# Changing a minibinder against a Nudix hydrolase domain-containing protein

The target is a Nudix hydrolase domain-containing protein.

Target sequence: MQDTKPNASDELHLYPIPAVGVVCWRGDDVLLIRRGRAPRLGEWSIPGGKINRGESLADAALRELFEETRVTAQLGELINVYEIIEAGFHYILIDYSANWVSGEPIAGDDADLAAFMPLSEAIALIKQEDIRDVILRSRKIY

Starting binder: MRYFSRDELKDIFKFMYKVAKRQGKDITLEDVDEYVNRVSNDEEIVAVFMEVMEVPEVEARVTLRAAVANRQ

Predicted starting complex, target first:
């Protein structure tokens, strides 16, 4: 690109995309969602999504949790930060623990299922190593 | 394993149909009606789900449990 007049779309493409994830526990059960659209349609993951401009990390985490699952939780500690830098994508993933307060999971937004399940089932379902790692790290912090 | 009601079976197989069609799998509504009418126990339901969705057994069982729970 030899033109020095970037537009807003070009600037958004040029910057890393911050996102949050939440490892929400109800007793010994962890909350997962199942993706309802591409990419990775049908894969299980922790609730989460992109951070809005002007939104704090804590607010984004609790907002995404509620939008995708209708669950309300008390946000806990930062577990870890992961990066995805591949195939033209650059994401910064900021993952928090949380403890369930209220609500039975009801999938919303882009998820087609939401459920609390034992750790062993969650680990068996998760295909992404970083997601398994963050779930396991969350339990070690306790 | 939990025994599913007739209504739960319809909801489960409708969910399976919607997801399978999004993934480009070769399934029809007639197939769904046939599955609902032909399964006689929970193991047959799991087997149909595994075959259509091409997922391992543990994933099929967890997904079916969640689909029943999420229908409300």
């Amino acid at each position: 690109m030899q033109d020095t007049k970037p537009n807003a779309s070009d600037e958004l493409h040029l910057y890393p995309i911050p996102a949050v994830g939440v490892v929400c526990w109800r007793g010994d059960d962890v909350l997962l969602i199942r993706r309802g659209r591409a990419p990775r349609l049908g894969e299980w993951s922790i609730p989460g999504g992109k951070i809005n401009r002007g939104e704090s990390l804590a607010d984004a985490a609790l907002r995404e949790l509620f939008e995708e699952t209708r669950v309300t939780a008390q946000l806990g500690e930062l577990i870890n930060v992961y990066e995805i830098i591949e195939a033209g994508f650059h994401y910064i993933l900021i993952d928090y623990s949380a403890n369930w307060v209220s609500g039975e999971p009801i999938a919303g937004d882009d998820a087609d299922l939401a459920a609390f399940m034992p750790l062993s089932e969650a680990i068996a379902l998760i295909k992404q190593e970083d997601i398994r790692d963050v779930i396991l790290r969350s339990r070690k912090i306790y | 394993m939990r025994y599913f009601s007739r209504d739960e079976l319809k909801d489960i197989f409708k969910f399976m149909y919607k997801v399978a069609k999004r993934q480009g799998k070769d399934i029809t509504l007639e197939d769904v009606d046939e599955y609902v009418n032909r399964v006689s126990n929970d193991e047959e339901i799991v087997a149909v789900f595994m075959e259509v969705m091409e997922v391992p057994e543990v994933e099929a069982r967890v997904t079916l449990r969640a689909a029943v729970a999420n229908r409300q």

Every structure and every effect on binding here is a computational prediction, not a measurement.

## Trial 1: F15M and N70L

Problem: Binder F15, in helix 1, rests against target L113, while N70, in helix 4, hydrogen-bonds to the backbone of target A107 and A114. What is the expected effect of F15M with N70L?

Solution: They are expected to diminish binding greatly, and no reliable pose emerges. Leucine's side chain cannot make those hydrogen bonds, though either change could be responsible.

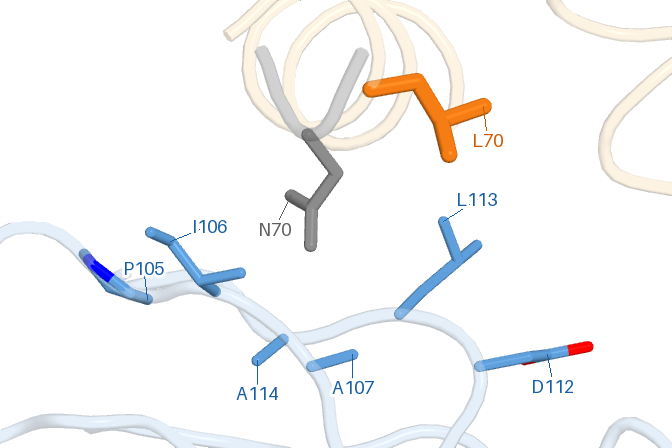
N70L near target A107 and A114, with the old side chain gray, the new one orange and target residues blue. Only one of the repeated predictions is pictured each time, with dashes for its possible hydrogen bonds; the text counts only contacts that most of the models share.

## Trial 2: A66V

Problem: Binder A66, in helix 4, touches target L113. Should A66V leave binding intact or alter it?

Solution: It alters predicted binding for the worse. The binder's placement becomes uncertain, perhaps because this pose accommodates a branched side chain poorly.

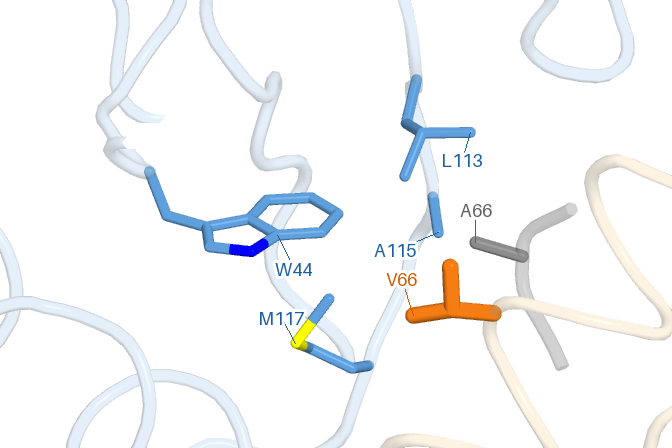
A66V beside target W44, L113 and A115.

## Trial 3: N37D

Problem: Binder N37, in helix 2, has no lasting target contact. Would N37D bind any differently from the running best?

Solution: Yes, it is predicted to bind more strongly and becomes the running best. D37 makes no stable contact either, but the pose shifts: binder M1 meets target G42 and binder Y3 meets target R34 and L41, while binder F15 and Q23 leave target L113 and L41, respectively. The contacts do not explain how aspartate causes this.

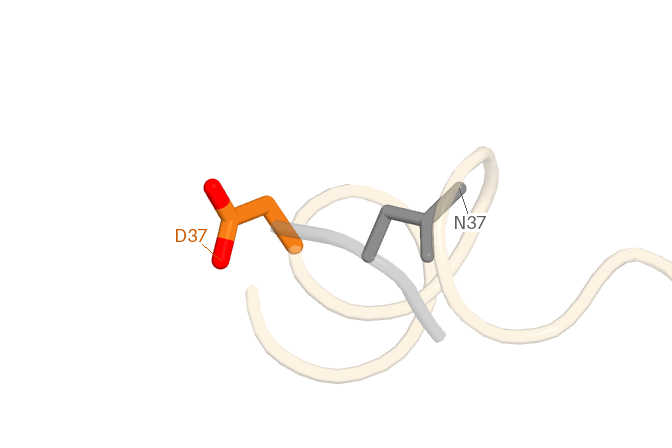
N37D, with the old binder overlaid on the new pose and no target residue close enough to draw.

## Trial 4: M1E and R6Y

Problem: Binder loop residue M1 touches target G42, and R6, in helix 1, touches target L113. Is M1E with R6Y worth pursuing?

Solution: No, it is predicted to bind worse. Neither new residue holds a contact, and the pose shifts, restoring the binder's F15 and Q23 contacts but pulling Y3 off target R34, L41 and G42. Losing that N-terminal packing may be the cost.

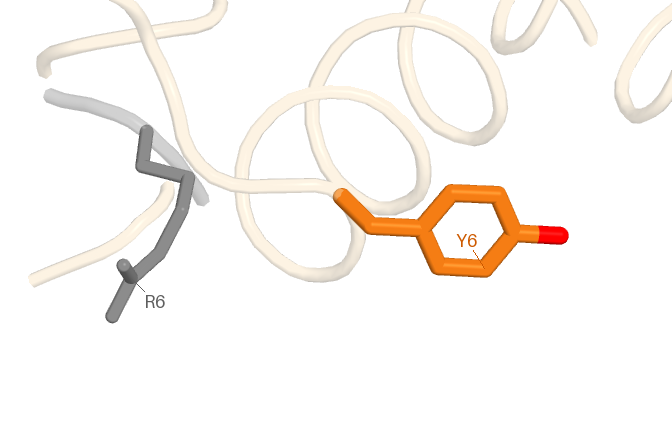
R6Y, with the old binder overlaid on the new pose and no target residue within drawing range.

## Trial 5: A66T

Problem: Binder A66 still lies against target L113. What should A66T do to binding?

Solution: It is expected to diminish binding sharply. T66 reaches target W44, L113 and A115, but the binder moves and loses M1 and Y3 packing. A branched side chain bearing a hydroxyl probably suits this nonpolar patch poorly.

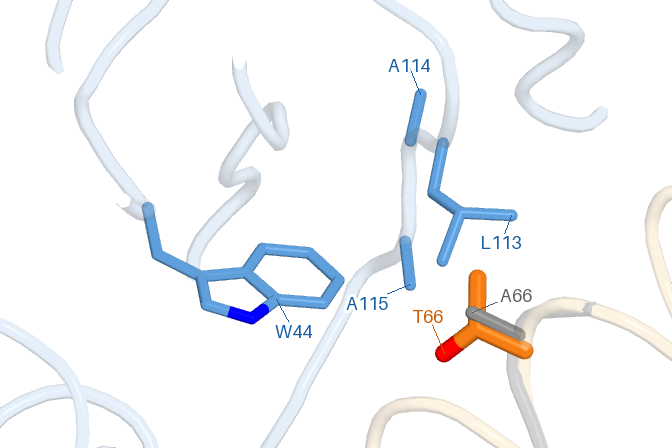
A66T among target W44, L113 and A115.

## Trial 6: R6K and V58I

Problem: Binder R6 contacts target L113, and V58, in helix 4, contacts target E121, A124 and L125. Do R6K and V58I leave binding intact?

Solution: No, modelled binding worsens. K6 keeps its contact, while I58 retains target E121 and A124 but loses L125. Isoleucine may fit this target helix less well, though its effect is not isolated.

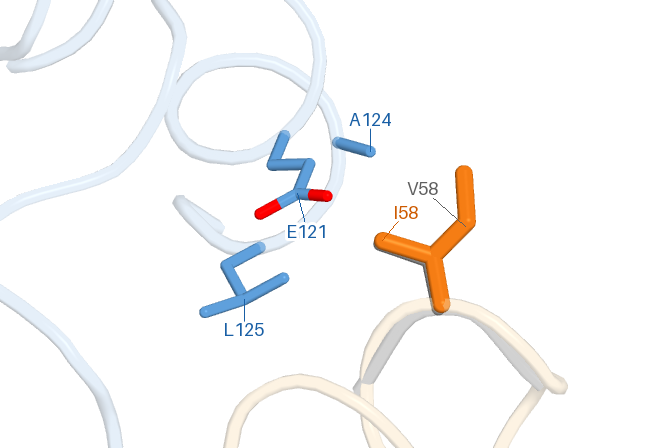
V58I against target E121, A124 and L125.

## Trial 7: F4R and V62L

Problem: The backbone of binder loop residue F4 hydrogen-bonds to target R34. Binder V62, in helix 4, nestles among target W44, M117, E121 and L125. Would F4R with V62L bind differently?

Solution: Yes, far more weakly in the prediction, with no dependable pose. Leucine may overfill valine's space, or arginine may be repelled by target R34.

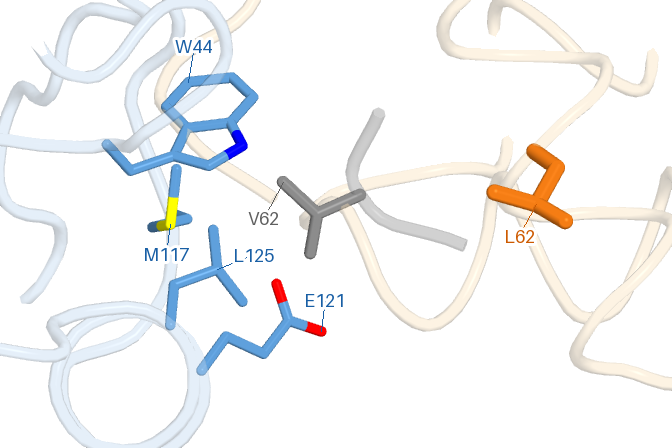
V62L overlaid on the earlier pose, near target W44, M117, E121 and L125.

## Trial 8: Y3V and T63L

Problem: Binder loop residue Y3 lies against target R34, L41, G42 and D112, hydrogen-bonding to the last. Binder T63, in helix 4, grazes target R34, W44 and L113. Is Y3V with T63L worth pursuing?

Solution: No, computed binding is much worse, and the binder finds no clear placement. Losing tyrosine's ring and hydroxyl is a plausible cause, although leucine may contribute.

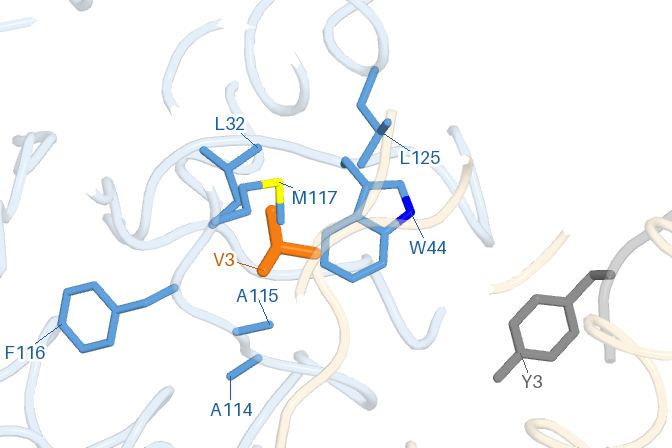
Y3V overlaid on the earlier pose, with target W44, F116 and M117 among the residues drawn.

## Trial 9: N41D and A66V

Problem: Binder N41, in a loop, has no stable target contact, while A66 touches target L113. What is the expected effect of N41D with A66V?

Solution: They are expected to diminish binding. D41 finds no steady partner, and V66 touches target W44, L113 and A115, but binder N70 loses its hydrogen bond to target A107. In this pose, the extra bulk may nudge the helix end away.

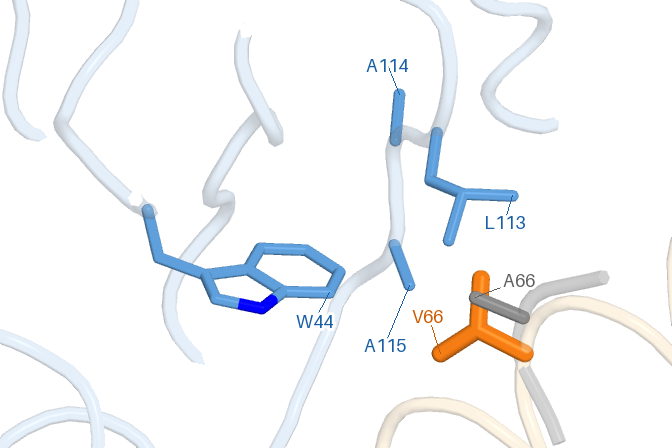
A66V next to target W44, L113, A114 and A115.

## Trial 10: Y3W and E59R

Problem: Binder Y3 contacts target R34, L41, G42 and D112, while E59, in helix 4, skims target G42, W44, L125 and K127. Should Y3W with E59R preserve binding or alter it?

Solution: Predicted binding becomes far worse, with no trustworthy pose. Tryptophan may be too large, or the charge reversal may be unfavorable near target K127.

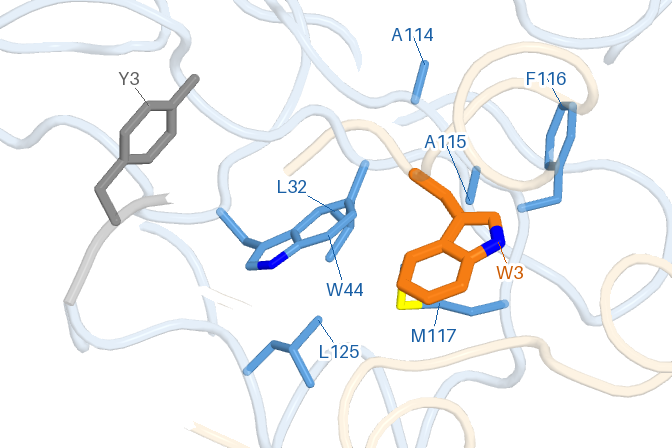
Y3W superimposed on the earlier pose, with target W44, F116 and M117 in view.

## Trial 11: V62N and N70L

Problem: Binder V62 sits among target W44, M117, E121 and L125, and binder N70 bonds to the target backbone at A107 and A114. Would V62N with N70L bind any differently?

Solution: Yes, it is predicted to bind much more weakly, and its placement is unresolved. A polar amide in a largely greasy site and the loss of hydrogen bonds could both hurt.

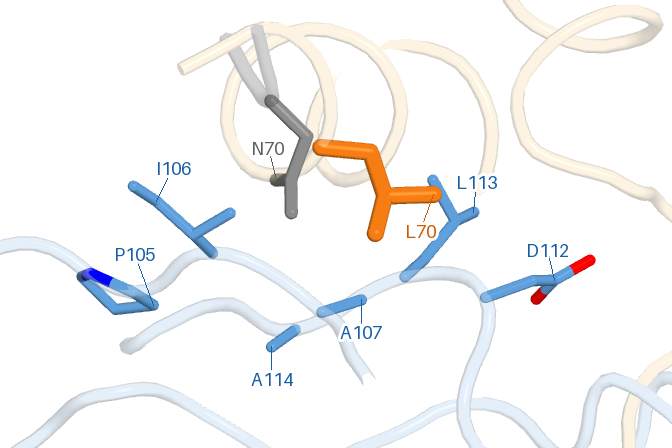
N70L superimposed on the earlier pose, near target A107 and A114.

## Trial 12: R22K and T63I

Problem: Binder R22, in helix 1, currently has no persistent contact, and T63 only brushes target R34, W44 and L113. Is R22K with T63I worth pursuing?

Solution: Yes, it is predicted to bind better, and both changes join N37D in the running best. K22 meets target D112, and I63 meets target L113. The pose shifts, trading binder M1 and Y3 packing for binder F15 and V19 on target L113 and binder Q23 on target R34. A nonpolar cluster around L113 may explain the gain, but neither change can be credited alone.

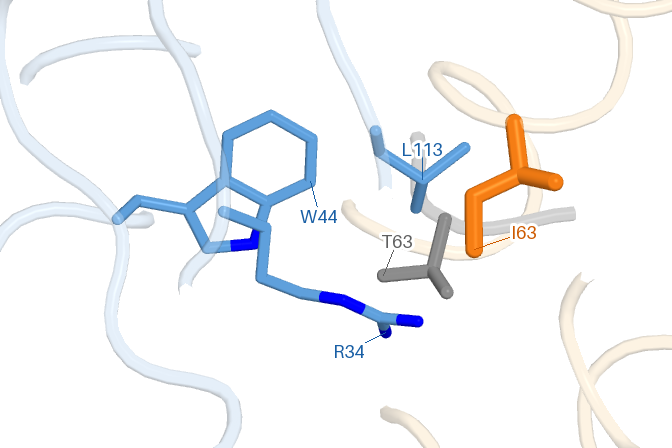
T63I beside target R34, W44 and L113.

## Trial 13: D42E and A66V

Problem: Binder D42, in helix 3, has no steady target partner, and A66 now just grazes target A115. What effect is expected from D42E with A66V?

Solution: They are expected to enhance binding, and both are carried forward. E42 makes no lasting contact, and V66 lightly touches target L113, A114 and A115. Binder Q23 gains a hydrogen bond to the backbone of target G42, while binder V19, V62 and A69 lose some packing. The shifted pose may leave room for valine, though D42E could also be responsible.

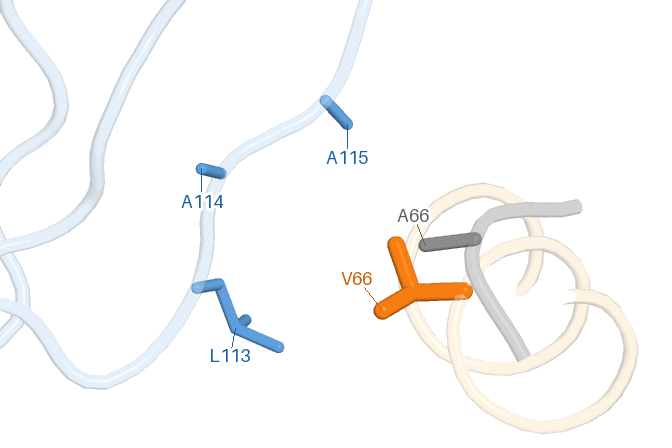
A66V near target L113, A114 and A115.

## Trial 14: V58K

Problem: Binder V58 leans on target E121. Should V58K leave binding intact?

Solution: No, modelled binding falls steeply. K58 forms no stable contact, despite the acidic neighbor. Binder Q23 loses its bond to target G42, and binder V62 leaves target M117. Compact packing seems more useful here than an opposite charge.

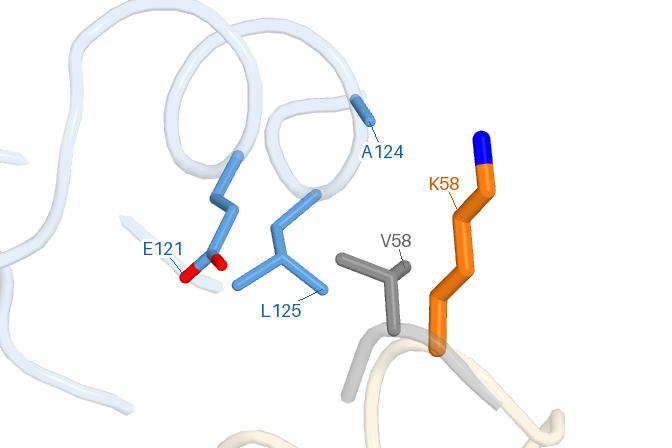
V58K near target E121, A124 and L125.

## Trial 15: F15E

Problem: Binder F15 rests on target L113. Would F15E bind differently from the running best?

Solution: Yes, it is computed to bind far more weakly. E15 holds no contact, although binder V19 returns to target L113. A carboxylate is probably a poor substitute for a ring covering leucine.

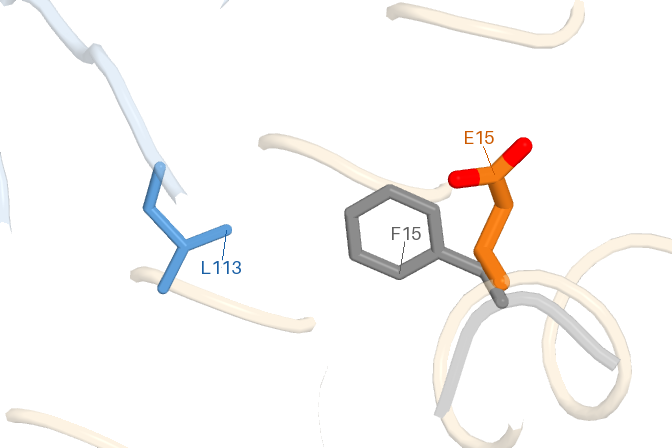
F15E beside target L113.

## Trial 16: K22T and E59G

Problem: Binder K22 touches target D112. Binder E59 now forms a salt bridge with target R34, hydrogen-bonds to target W44 and lies against W44 and L125. Is K22T with E59G worth pursuing?

Solution: No, predicted binding is far worse, with no convincing pose. Glycine removes a well-connected side chain and may loosen the helix, while threonine may fall short of target D112.

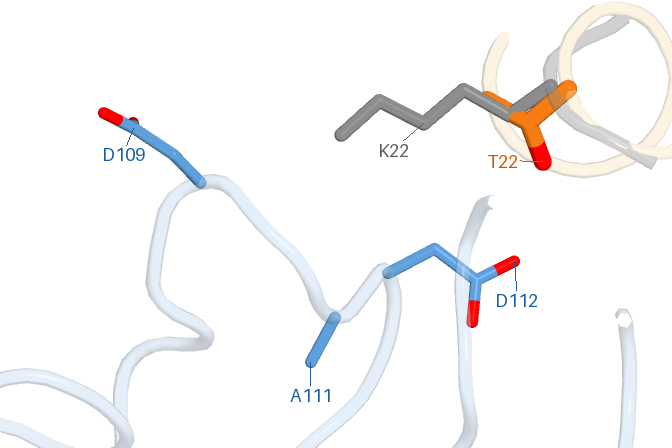
K22T overlaid on the earlier pose, near target D109, A111 and D112.

## Trial 17: V19Y

Problem: Binder V19, in helix 1, lightly contacts target R34, D112 and L113. What is the expected effect of V19Y?

Solution: It is expected to diminish binding greatly. Y19 presses on target D112 and L113 and hydrogen-bonds to the D112 backbone. However, binder K22 loses that aspartate, and binder Q23 trades its packing on target R34 and its bond to target R35 for a hydrogen bond to R34. The large ring probably displaces useful neighbors.

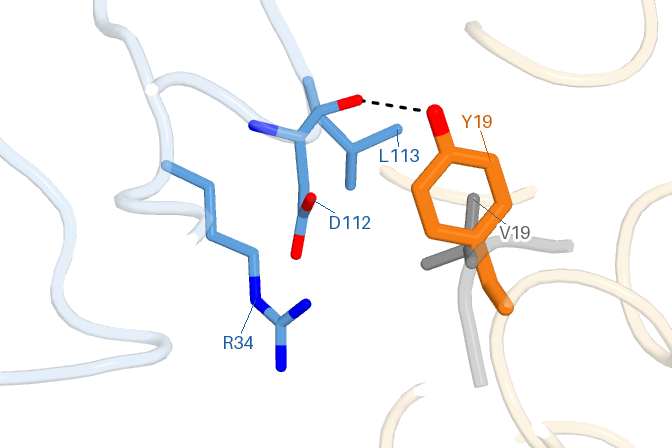
V19Y among target R34, D112 and L113.

## Trial 18: I63M

Problem: Binder I63 sits against target L113. Should I63M preserve binding or alter it?

Solution: It alters predicted binding much for the worse. M63 still touches target L113, and binder V19 gains target D112. Binder Q23 swaps packing for a hydrogen bond at target R34 and loses its bonds to the R35 and G42 backbone. Methionine's longer, flexible chain may disturb how the neighboring helix sits.

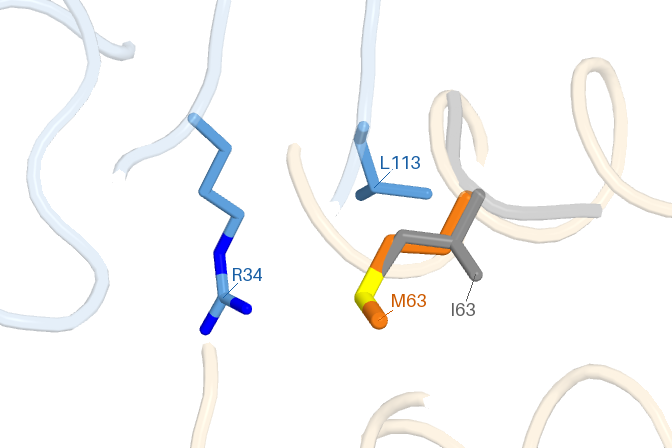
I63M beside target R34 and L113.

## Trial 19: K22R and E59D

Problem: Binder K22 contacts target D112, and binder E59 engages target R34, W44 and L125. Would K22R with E59D bind any differently?

Solution: Yes, it is predicted to bind much more weakly, and no reliable pose remains. Both charges are preserved, so geometry likely matters: aspartate may be too short to link target R34 and W44, though arginine may share the blame.

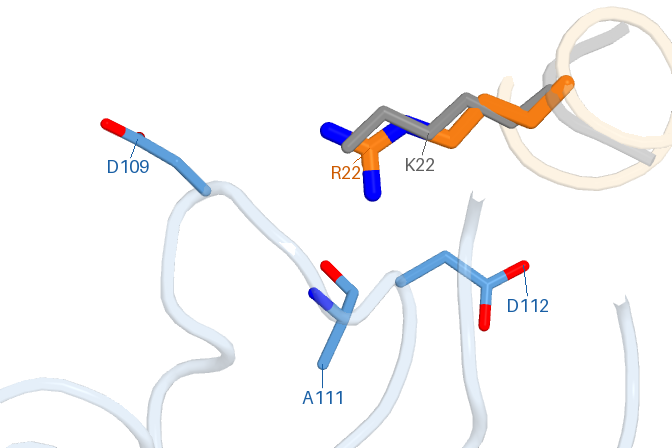
K22R superimposed on the earlier pose, near target D109, A111 and D112.

## The overall best design

The best design comes from trial 13 and carries R22K, N37D, D42E, T63I and A66V. It is predicted to bind far better than the starting binder, with a confidently modelled interface.

Final sequence: MRYFSRDELKDIFKFMYKVAKKQGKDITLEDVDEYVDRVSNEEEIVAVFMEVMEVPEVEARVILRVAVANRQ

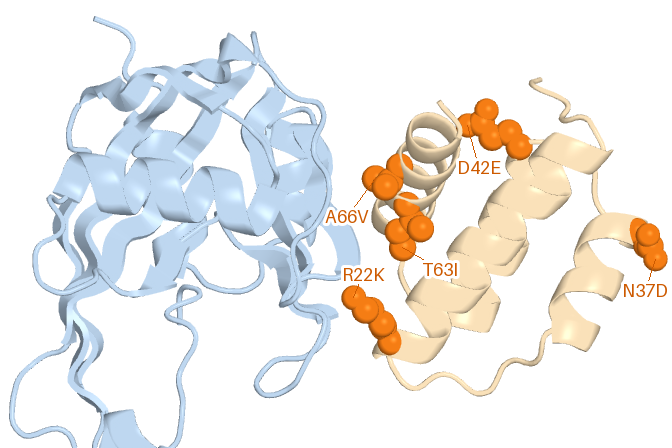
The final complex, with the target pale blue, the binder pale orange and side chains that differ from the start as orange spheres.

## What does this target want from a binder?

The predictions favor a nonpolar center built from binder helices 1 and 4. Aromatic F15 and branched I63 cover target L113, while compact V62 meets target W44 and M117, and binder V58 rests on target E121.

Around that center, they favor polar side chains with enough reach. Binder E59 links target R34 and W44, binder R65 forms a salt bridge with target E121, and binder K22 lies against target D112. The amide of binder Q23 hydrogen-bonds to target D112 and the backbone of R35 and G42.

The predictions disfavor glutamate at binder position 15, lysine at 58, tyrosine at 19, methionine at 63 and threonine at 66. Shortening E59 also looks risky, though it is only tried alongside another change. Valine at 66 appears in an improvement only with D42E and after R22K and T63I, so a side chain is best judged in its current pose, together with the contacts its neighbors keep or lose.